Interviewer: The target is the ribonucleotide monophosphatase NagD: MSKLGFLIDMDGVIYKGNQLIPGADQFIARLHENDHPFLFLTNNSQRTQRDVAVRLQRMGIDAREDQIFTCAMATASFLSKQKPDGTAYVIGEGGLLQALHLNGYSIVDTDPDYVVVGEGRTVTAEALDAATRMILAGAKLIATNLDPNCPTASGTRPGCGATVAFLEMATGKKASSMGKPSPVMMRAARKQLGLTTSETVMIGDTMETDIIGGVQMGYHTALALSGGTQLTDLDNYAFGPDLVVESVAELADPSCNLETLFGLPEEELSPAEEPSPARHRGIRRQVQLAHK

The starting design is an 80-residue minibinder: SEEEIKKELEKIMKRFRKLYKESRFYPDNNLPPTSEFLSDIKEFKQLFTDFKFKVKQSNLPNEDSYFEQIEDVEDFLVMV

Predicted structure:
């Protein structure tokens, strides 16, 4: 009952490109063996849970479809609570359409409550024209995420955030974004696992999405240095993770008690002991966002 | 201290209720929000962010209760 549950970013934590980060499979296997609830989080609204799970399985990660949590799922759940039985015009693909349908939303071509923008490879001028008119007529602009671009094998292409920026410019209206670090995504993922705030750990590689998303929600936070953030980058932030690891392989060690590492209050150590390296690495920065 | 956190929560919730009511005034009357209201929202977003950091930094035994009490504020601020 007091076991920790984990919200786990994938890129830079579990894999990088098409390559498994060494020890990530062992960490996930440990979570299964010890019955820790967990979800893999993604700001990609294009892929279904099945597609993501299959990709992880091909890399040797024991992941089920129901352990994948997408920003599309978070978006659909949030909108259904804001306006039950509402309507949406969608610029996006199957993962977003499925999530909205499962949450009782009607996809419409006229007079929607919301214009919802997700990731997709085909955005037509006709769709952008229609969305512009709908937003100007009062529909609220919703973004599943604001990633500006998407790397592909053939180079970088515009992402969901670029489409949203187009619509914001055309209408003068601001989008509400649902993916990490939004409380919408972070809270929905925790609640899907049935966890309290203090039982929840966010593991990620990115300060501006993963770590701030967890810190703002009161979750325990772990930064993996295996992705896009280096230890020296932490000096640039008014907040910090509770724990810094070289990779999740350090969390795979069965002799390390995860609850002790994350969930216990700070213990009084014997006066002769030095601060632990994990504690030292997890020192939070003073909040720079406070007014002076 | 937890006493200070409780007082600050009361201020946050009072300000939230005022801003929530104001936010409904504009669409109910077919009016755009004023620049003053938008400035008030920006200021409140910062105050609210600072409050959440204070709660986490305080390591309160009832921390979960504080985060539960502010969920409506979070939802409101996502949409404005």
């Amino acid at each position: 009952m007091s076991k920790l549950g984990f919200l786990i970013d994938m890129d830079g934590v579990i894999y990088k490109g098409n390559q498994l980060i060494p020890g990530a499979d062992q960490f996930i296997a440990r979570l299964h063996e010890n019955d820790h609830p967990f979800l893999f989080l993604t700001n990609n609204s294009q892929r279904t849970q099945r597609d993501v799970a299959v990709r992880l399985q091909r890399m040797g990660i024991d992941a089920r479809e129901d352990q994948i949590f997408t920003c599309a799922m978070a978006t659909a759940s949030f909108l259904s609570k804001q306006k039950p039985d509402g309507t949406a015009y969608v610029i996006g693909e199957g993962g977003l359409l499925q999530a909205l349908h499962l949450n009782g939303y009607s996809i419409v071509d006229t007079d929607p409550d919301y214009v919802v923008v997700g990731e997709g490879r085909t955005v037509t001028a006709e769709a952008l024209d229609a969305a512009t008119r709908m937003i100007l007529a009062g529909a609220k602009l919703i973004a599943t995420n604001l990633d500006p671009n998407c790397p592909t094998a053939s180079g970088t292409r515009p992402g969901c955030g670029a489409t949203v920026a187009f619509l914001e410019m055309a209408t003068g209206k601001k989008a509400s974004s649902m993916g990490k670090p939004s409380p919408v995504m972070m809270r929905a993922a925790r609640k899907q696992l049935g966890l309290t705030t203090s039982e929840t750990v966010m593991i990620g590689d990115t300060m501006e999405t993963d770590i701030i998303g967890g810190v703002q929600m009161g979750y325990h936070t772990a930064l993996a240095l295996s992705g896009g953030t280096q230890l020296t980058d932490l000096d640039n932030y008014a907040f910090g993770p509770d724990l810094v690891v070289e990779s999740v392989a350090e969390l795979a060690d069965p002799s390390c008690n995860l609850e002790t590492l994350f969930g216990l209050p700070e213990e009084e150590l014997s006066p002769a002991e030095e601060p632990s390296p994990a504690r030292h690495r997890g020192i939070r920065r003073q909040v720079q966002l406070a007014h002076k | 201290s937890e006493e200070e956190i409780k007082k600050e929560l009361e201020k946050i919730m009072k300000r939230f209720r005022k801003l929530y009511k104001e936010s409904r005034f504009y669409p109910d009357n077919n009016l755009p929000p004023t620049s003053e209201f938008l400035s008030d929202i920006k200021e409140f977003k910062q105050l609210f962010t600072d409050f959440k950091f204070k709660v986490k930094q305080s390591n309160l035994p009832n921390e979960d209760s504080y985060f539960e009490q502010i969920e409506d504020v979070e939802d409101f601020l996502v949409m404005v």

Where do they meet?

Designer: The binder's helices 2 and 3 cover a nonpolar patch around NagD's V215, M217 and G218, and a basic cluster of R187, R190 and K191. Residue numbers above 80 always belong to the target. Every structure and outcome here is a computed prediction, not a laboratory measurement.

Interviewer: What does P27E do in the binder's helix 1?

Designer: It ranks far better than the start. Proline has no lasting contact with NagD, whereas glutamate forms a salt bridge with K140. That charge pair probably explains the gain, even though binder V78 loses its packing against P183. This becomes the working design.

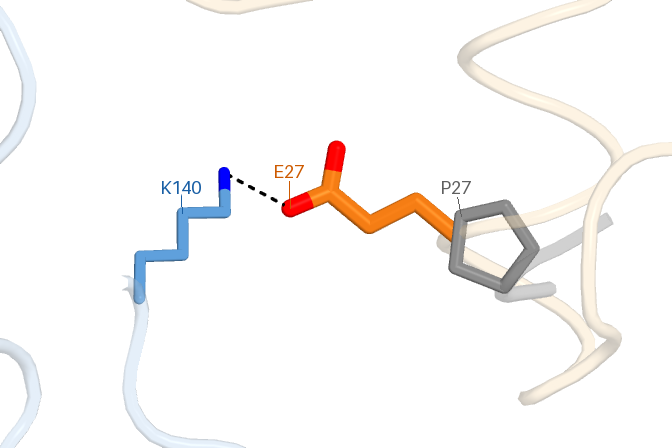
P27E beside target K140, with the old side chain gray, the new one orange and target residues blue. Dashes in these pictures mark polar contacts in a single prediction; some don't hold up in repeat predictions, and the text doesn't count them.

Interviewer: And K52Q, in helix 2?

Designer: The ranking is about the same. Both side chains rest against target Q216. Glutamine adds a hydrogen bond to that residue's backbone, and binder V78 regains P183, but these contacts bring no clear benefit. The working design keeps lysine.

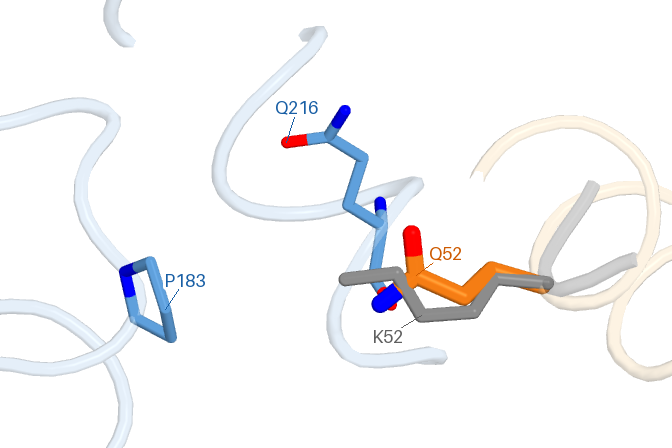
K52Q with target P183 and Q216.

Interviewer: How does F67T fare in helix 3?

Designer: It is predicted to be very harmful. The phenylalanine ring lies across target T197, M217 and G218, while threonine makes no consistent contact. Binder D64 also loses its hydrogen bond to T196. Glycine leaves room for a flat ring to approach the backbone, and threonine is probably too short to cover that surface.

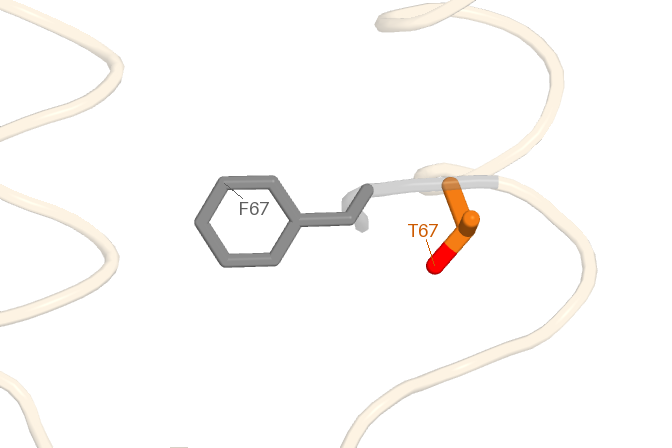
F67T, with the old binder laid onto the new pose.

Interviewer: What about F67T+E71Q?

Designer: That variant ranks far worse than the working design, and it has no reliable placement on NagD. Besides removing the ring, it neutralizes E71 in helix 3, which lies against target R187 and forms salt bridges with R190 and K191. Since F67T is already very harmful alone, the cost of E71Q can't be separated out.

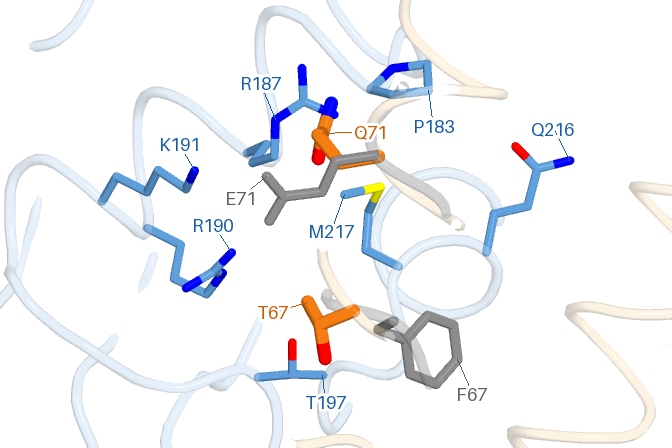
F67T+E71Q on the earlier pose, near target R187, R190, K191, T197 and M217.

Interviewer: What happens with F53W, in helix 2?

Designer: It is predicted to be harmless, with no real gain. In the working design, phenylalanine touches target I212, V215 and Q216. Tryptophan keeps V215 and trades the others for F239. This patch seems to accept either aromatic ring, and F53 stays.

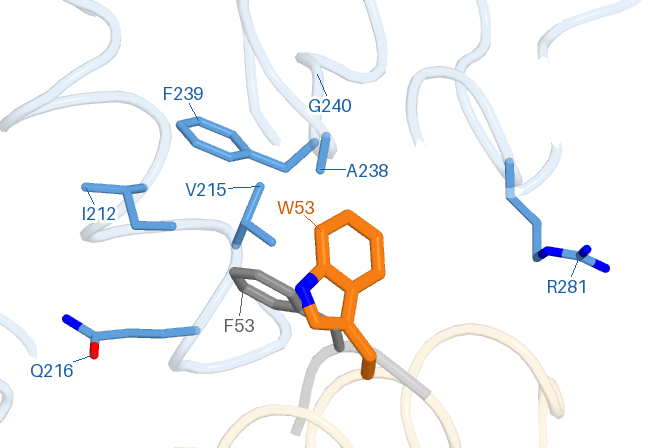
F53W among target I212, V215, Q216 and F239.

Interviewer: And D64G+E71D, both in helix 3?

Designer: Together they are expected to reduce affinity sharply. Binder D64 hydrogen-bonds to target T196 and S198, and glycine keeps none of that. The shorter acid at 71 still forms salt bridges, now with R187 and K191 instead of R190 and K191. The binder shifts: its N62 meets T197, but K52 leaves Q216, and F67 loses T197 and M217. Either replacement could be behind the shift.

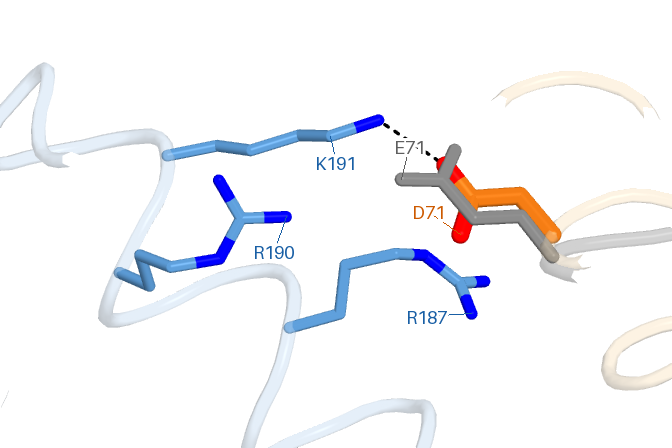
E71D with target R187, R190 and K191.

Interviewer: How does Q57E+E71S compare?

Designer: It ranks far worse, and where it would sit is uncertain. Q57, in helix 2, only grazes target Q288 beforehand. I suspect the larger loss is at 71, where a short, neutral serine cannot form salt bridges, but this variant doesn't isolate it.

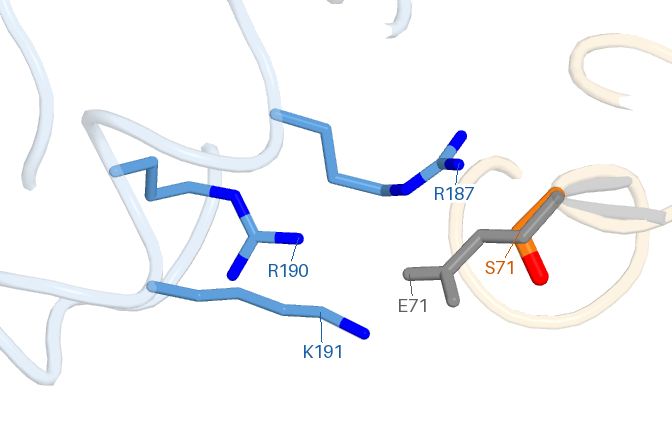
E71S on the earlier pose, with target R187, R190 and K191.

Interviewer: What does F67Q do?

Designer: It is predicted to be harmful. Glutamine merely brushes target R190 and leaves the ring's contacts unfilled. Elsewhere, binder K52 loses Q216, D64 loses its hydrogen bond to T196, and E74 loses M217. Like threonine, this polar side chain seems a poor substitute for a broad hydrophobic face that helps seat its neighbours.

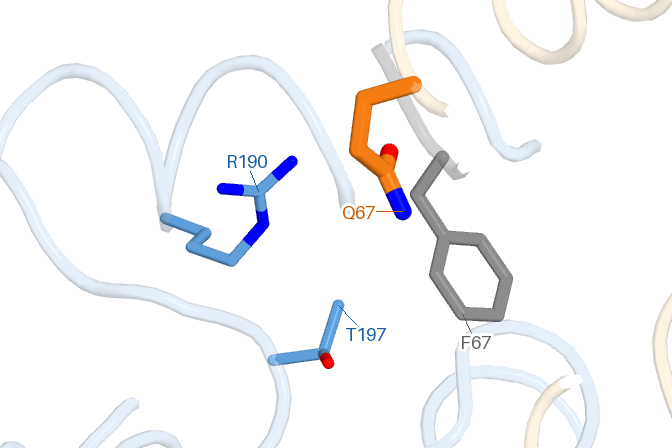
F67Q near target R190 and T197, with the old binder laid onto the new pose.

Interviewer: And Q57W+E74L?

Designer: The pair ranks worse. Tryptophan gains packing against target V215, and binder V78 regains P183. In helix 3, leucine keeps E74's contacts with P183 and M217 but cannot make its salt bridge to R187. The lost charge pair may outweigh the added packing, though neither replacement is seen alone.

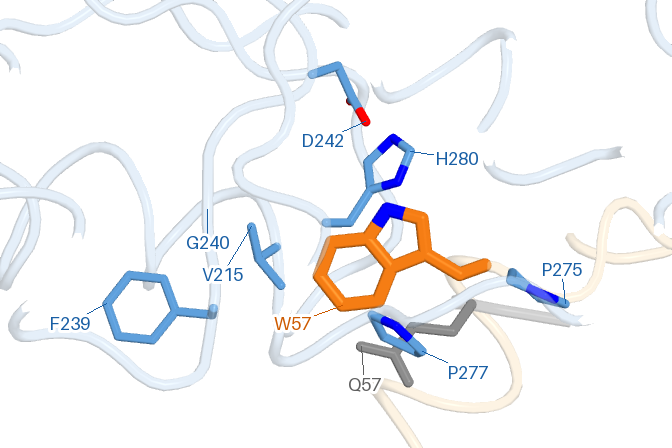
Q57W near target V215, F239 and D242.

Interviewer: What about E71Y by itself?

Designer: A large reduction in affinity is expected, and no dependable pose emerges. This time position 71 is isolated. Tyrosine is bulky and uncharged, so it presumably gives up the salt bridges to target R190 and K191, and it may also crowd the site.

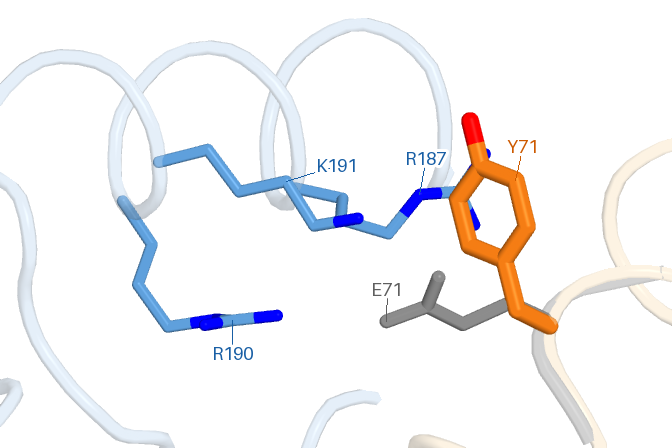
E71Y on the earlier pose, with target R187, R190 and K191.

Interviewer: How does P32E+V55L turn out?

Designer: It ranks better, and both replacements enter the working design. Loop residue P32 has no stable target contact, but glutamate there forms a salt bridge with K173. Position 55, in helix 2, makes no lasting contact as either valine or leucine. The new charge pair is the visible change, although an effect of leucine within the binder can't be excluded.

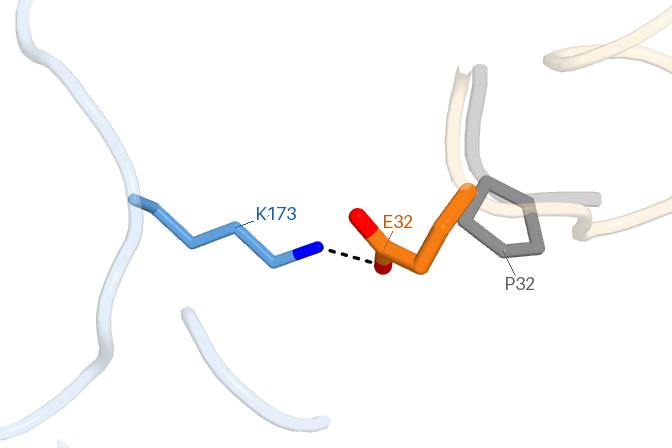
P32E with target K173.

Interviewer: And E27S+E74T?

Designer: This is predicted to be very harmful, leaving the binder without a convincing placement. It removes the acids that pair with target K140 and R187, and shortens the side chain lying against P183 and M217. Both losses plausibly matter, in unknown proportions.

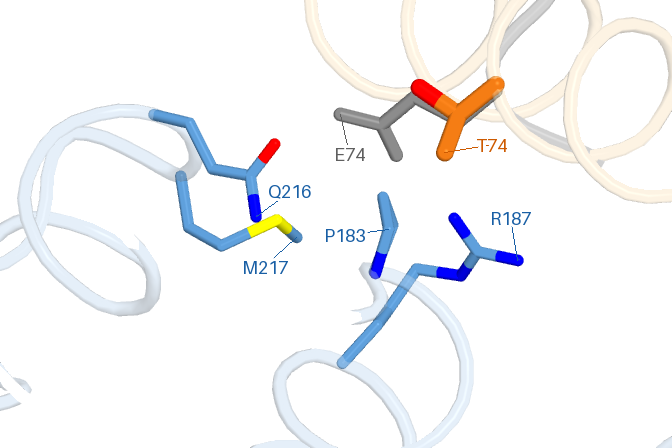
E74T on the earlier pose, with target P183, R187, Q216 and M217.

Interviewer: What comes of F67S+E71R?

Designer: It ranks far worse, also with no trustworthy pose. Serine is probably too small to cover the surface around target M217, and arginine would bring positive charge to an already basic cluster. Both readings fit the earlier variants at these positions.

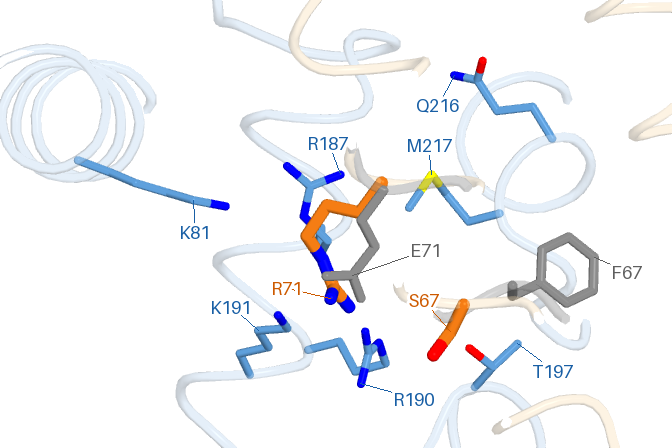
F67S+E71R on the earlier pose, near target R187, R190, K191, T197 and M217.

Interviewer: What does K52Q do in the present working design?

Designer: Here it is expected to enhance affinity, and it is carried forward. Lysine now both touches and hydrogen-bonds to target Q216. Glutamine keeps the packing and bonds to Q216's backbone, while binder V78 regains P183. The same resulting contacts bring no gain before P32E+V55L, so they don't explain the difference.

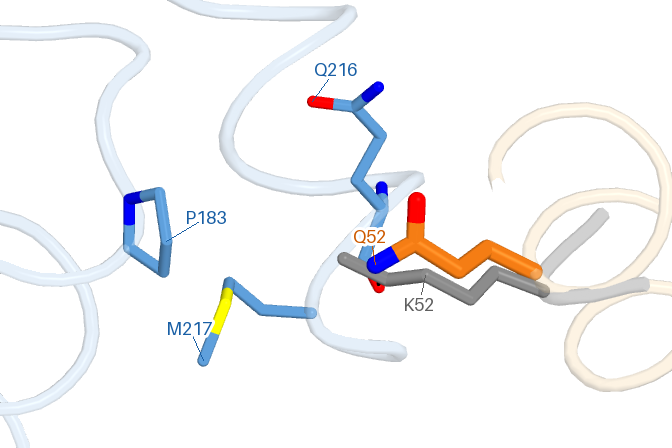
K52Q with target P183, Q216 and M217.

Interviewer: And Q57D?

Designer: It ranks about level, so Q57 stays. Glutamine only skims target Q288, L289 and H291, and aspartate holds no regular contact. Those glancing touches appear to contribute little.

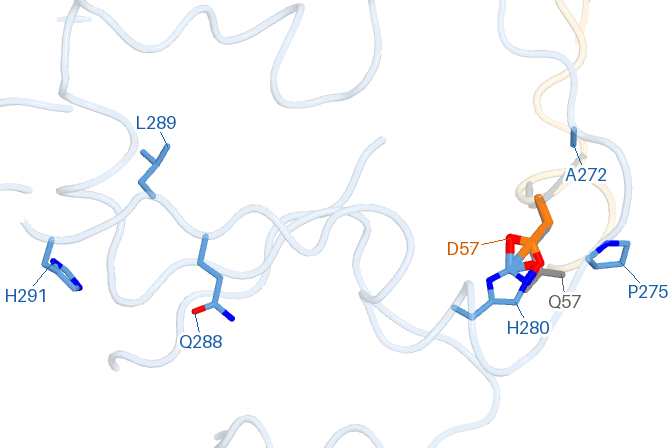
Q57D near target Q288, L289 and H291.

Interviewer: What about K56Y+E74Y?

Designer: That variant is expected to reduce affinity greatly. K56, in helix 2, lies against target V215 and G218, hydrogen-bonds to Y219's backbone and forms a salt bridge with D242. Tyrosine keeps the packing and adds R281, but loses Y219 and offers D242 only a hydrogen bond. At 74, tyrosine keeps P183 and M217, exchanging the R187 salt bridge for a hydrogen bond to Q216's backbone. Binder E63 gains a salt bridge with R281, while binder V78 loses target F78. The new contacts apparently don't make up for the two original charge pairs, though the blame can't be divided.

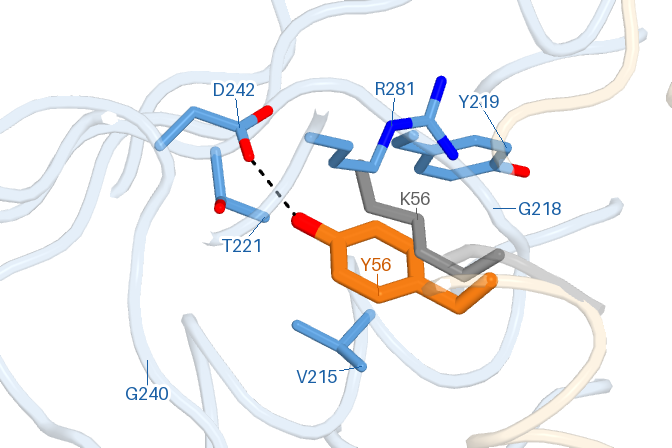
K56Y with target V215, G218, Y219, D242 and R281.

Interviewer: Which design is best overall?

Designer: The one carrying P27E+P32E+K52Q+V55L, which ranks far better than the start and has a confidently predicted interface. Its sequence is: SEEEIKKELEKIMKRFRKLYKESRFYEDNNLEPTSEFLSDIKEFKQLFTDFQFKLKQSNLPNEDSYFEQIEDVEDFLVMV

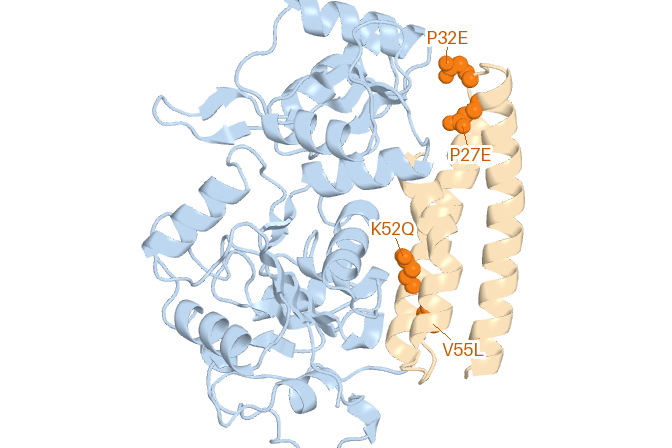
The final complex, with the target pale blue, the binder pale orange and side chains that differ from the start as orange spheres.

Interviewer: So what does NagD want from a binder?

Designer: The predictions favor a hydrophobic centre surrounded by complementary charges. In the centre, they favor phenylalanine at binder position 67 over target T197, M217 and G218, and accept phenylalanine or tryptophan at 53. Around it, they favor glutamates at 71 and 74 facing the basic cluster, lysine at 56 facing D242, and aspartate at 64 bonding to T196 and S198, although the evidence for 56, 64 and 74 comes only from paired replacements. Binder D75, V78 and M79 extend the modelled interface around target F78, but are never varied.

Further out, the predictions favor glutamate at 27 for K140, probably glutamate at 32 for K173, and, in that setting, glutamine at 52 against Q216. They argue against small or polar side chains at 67, and against giving up the established salt bridges for extra bulk or neutral hydrogen bonds.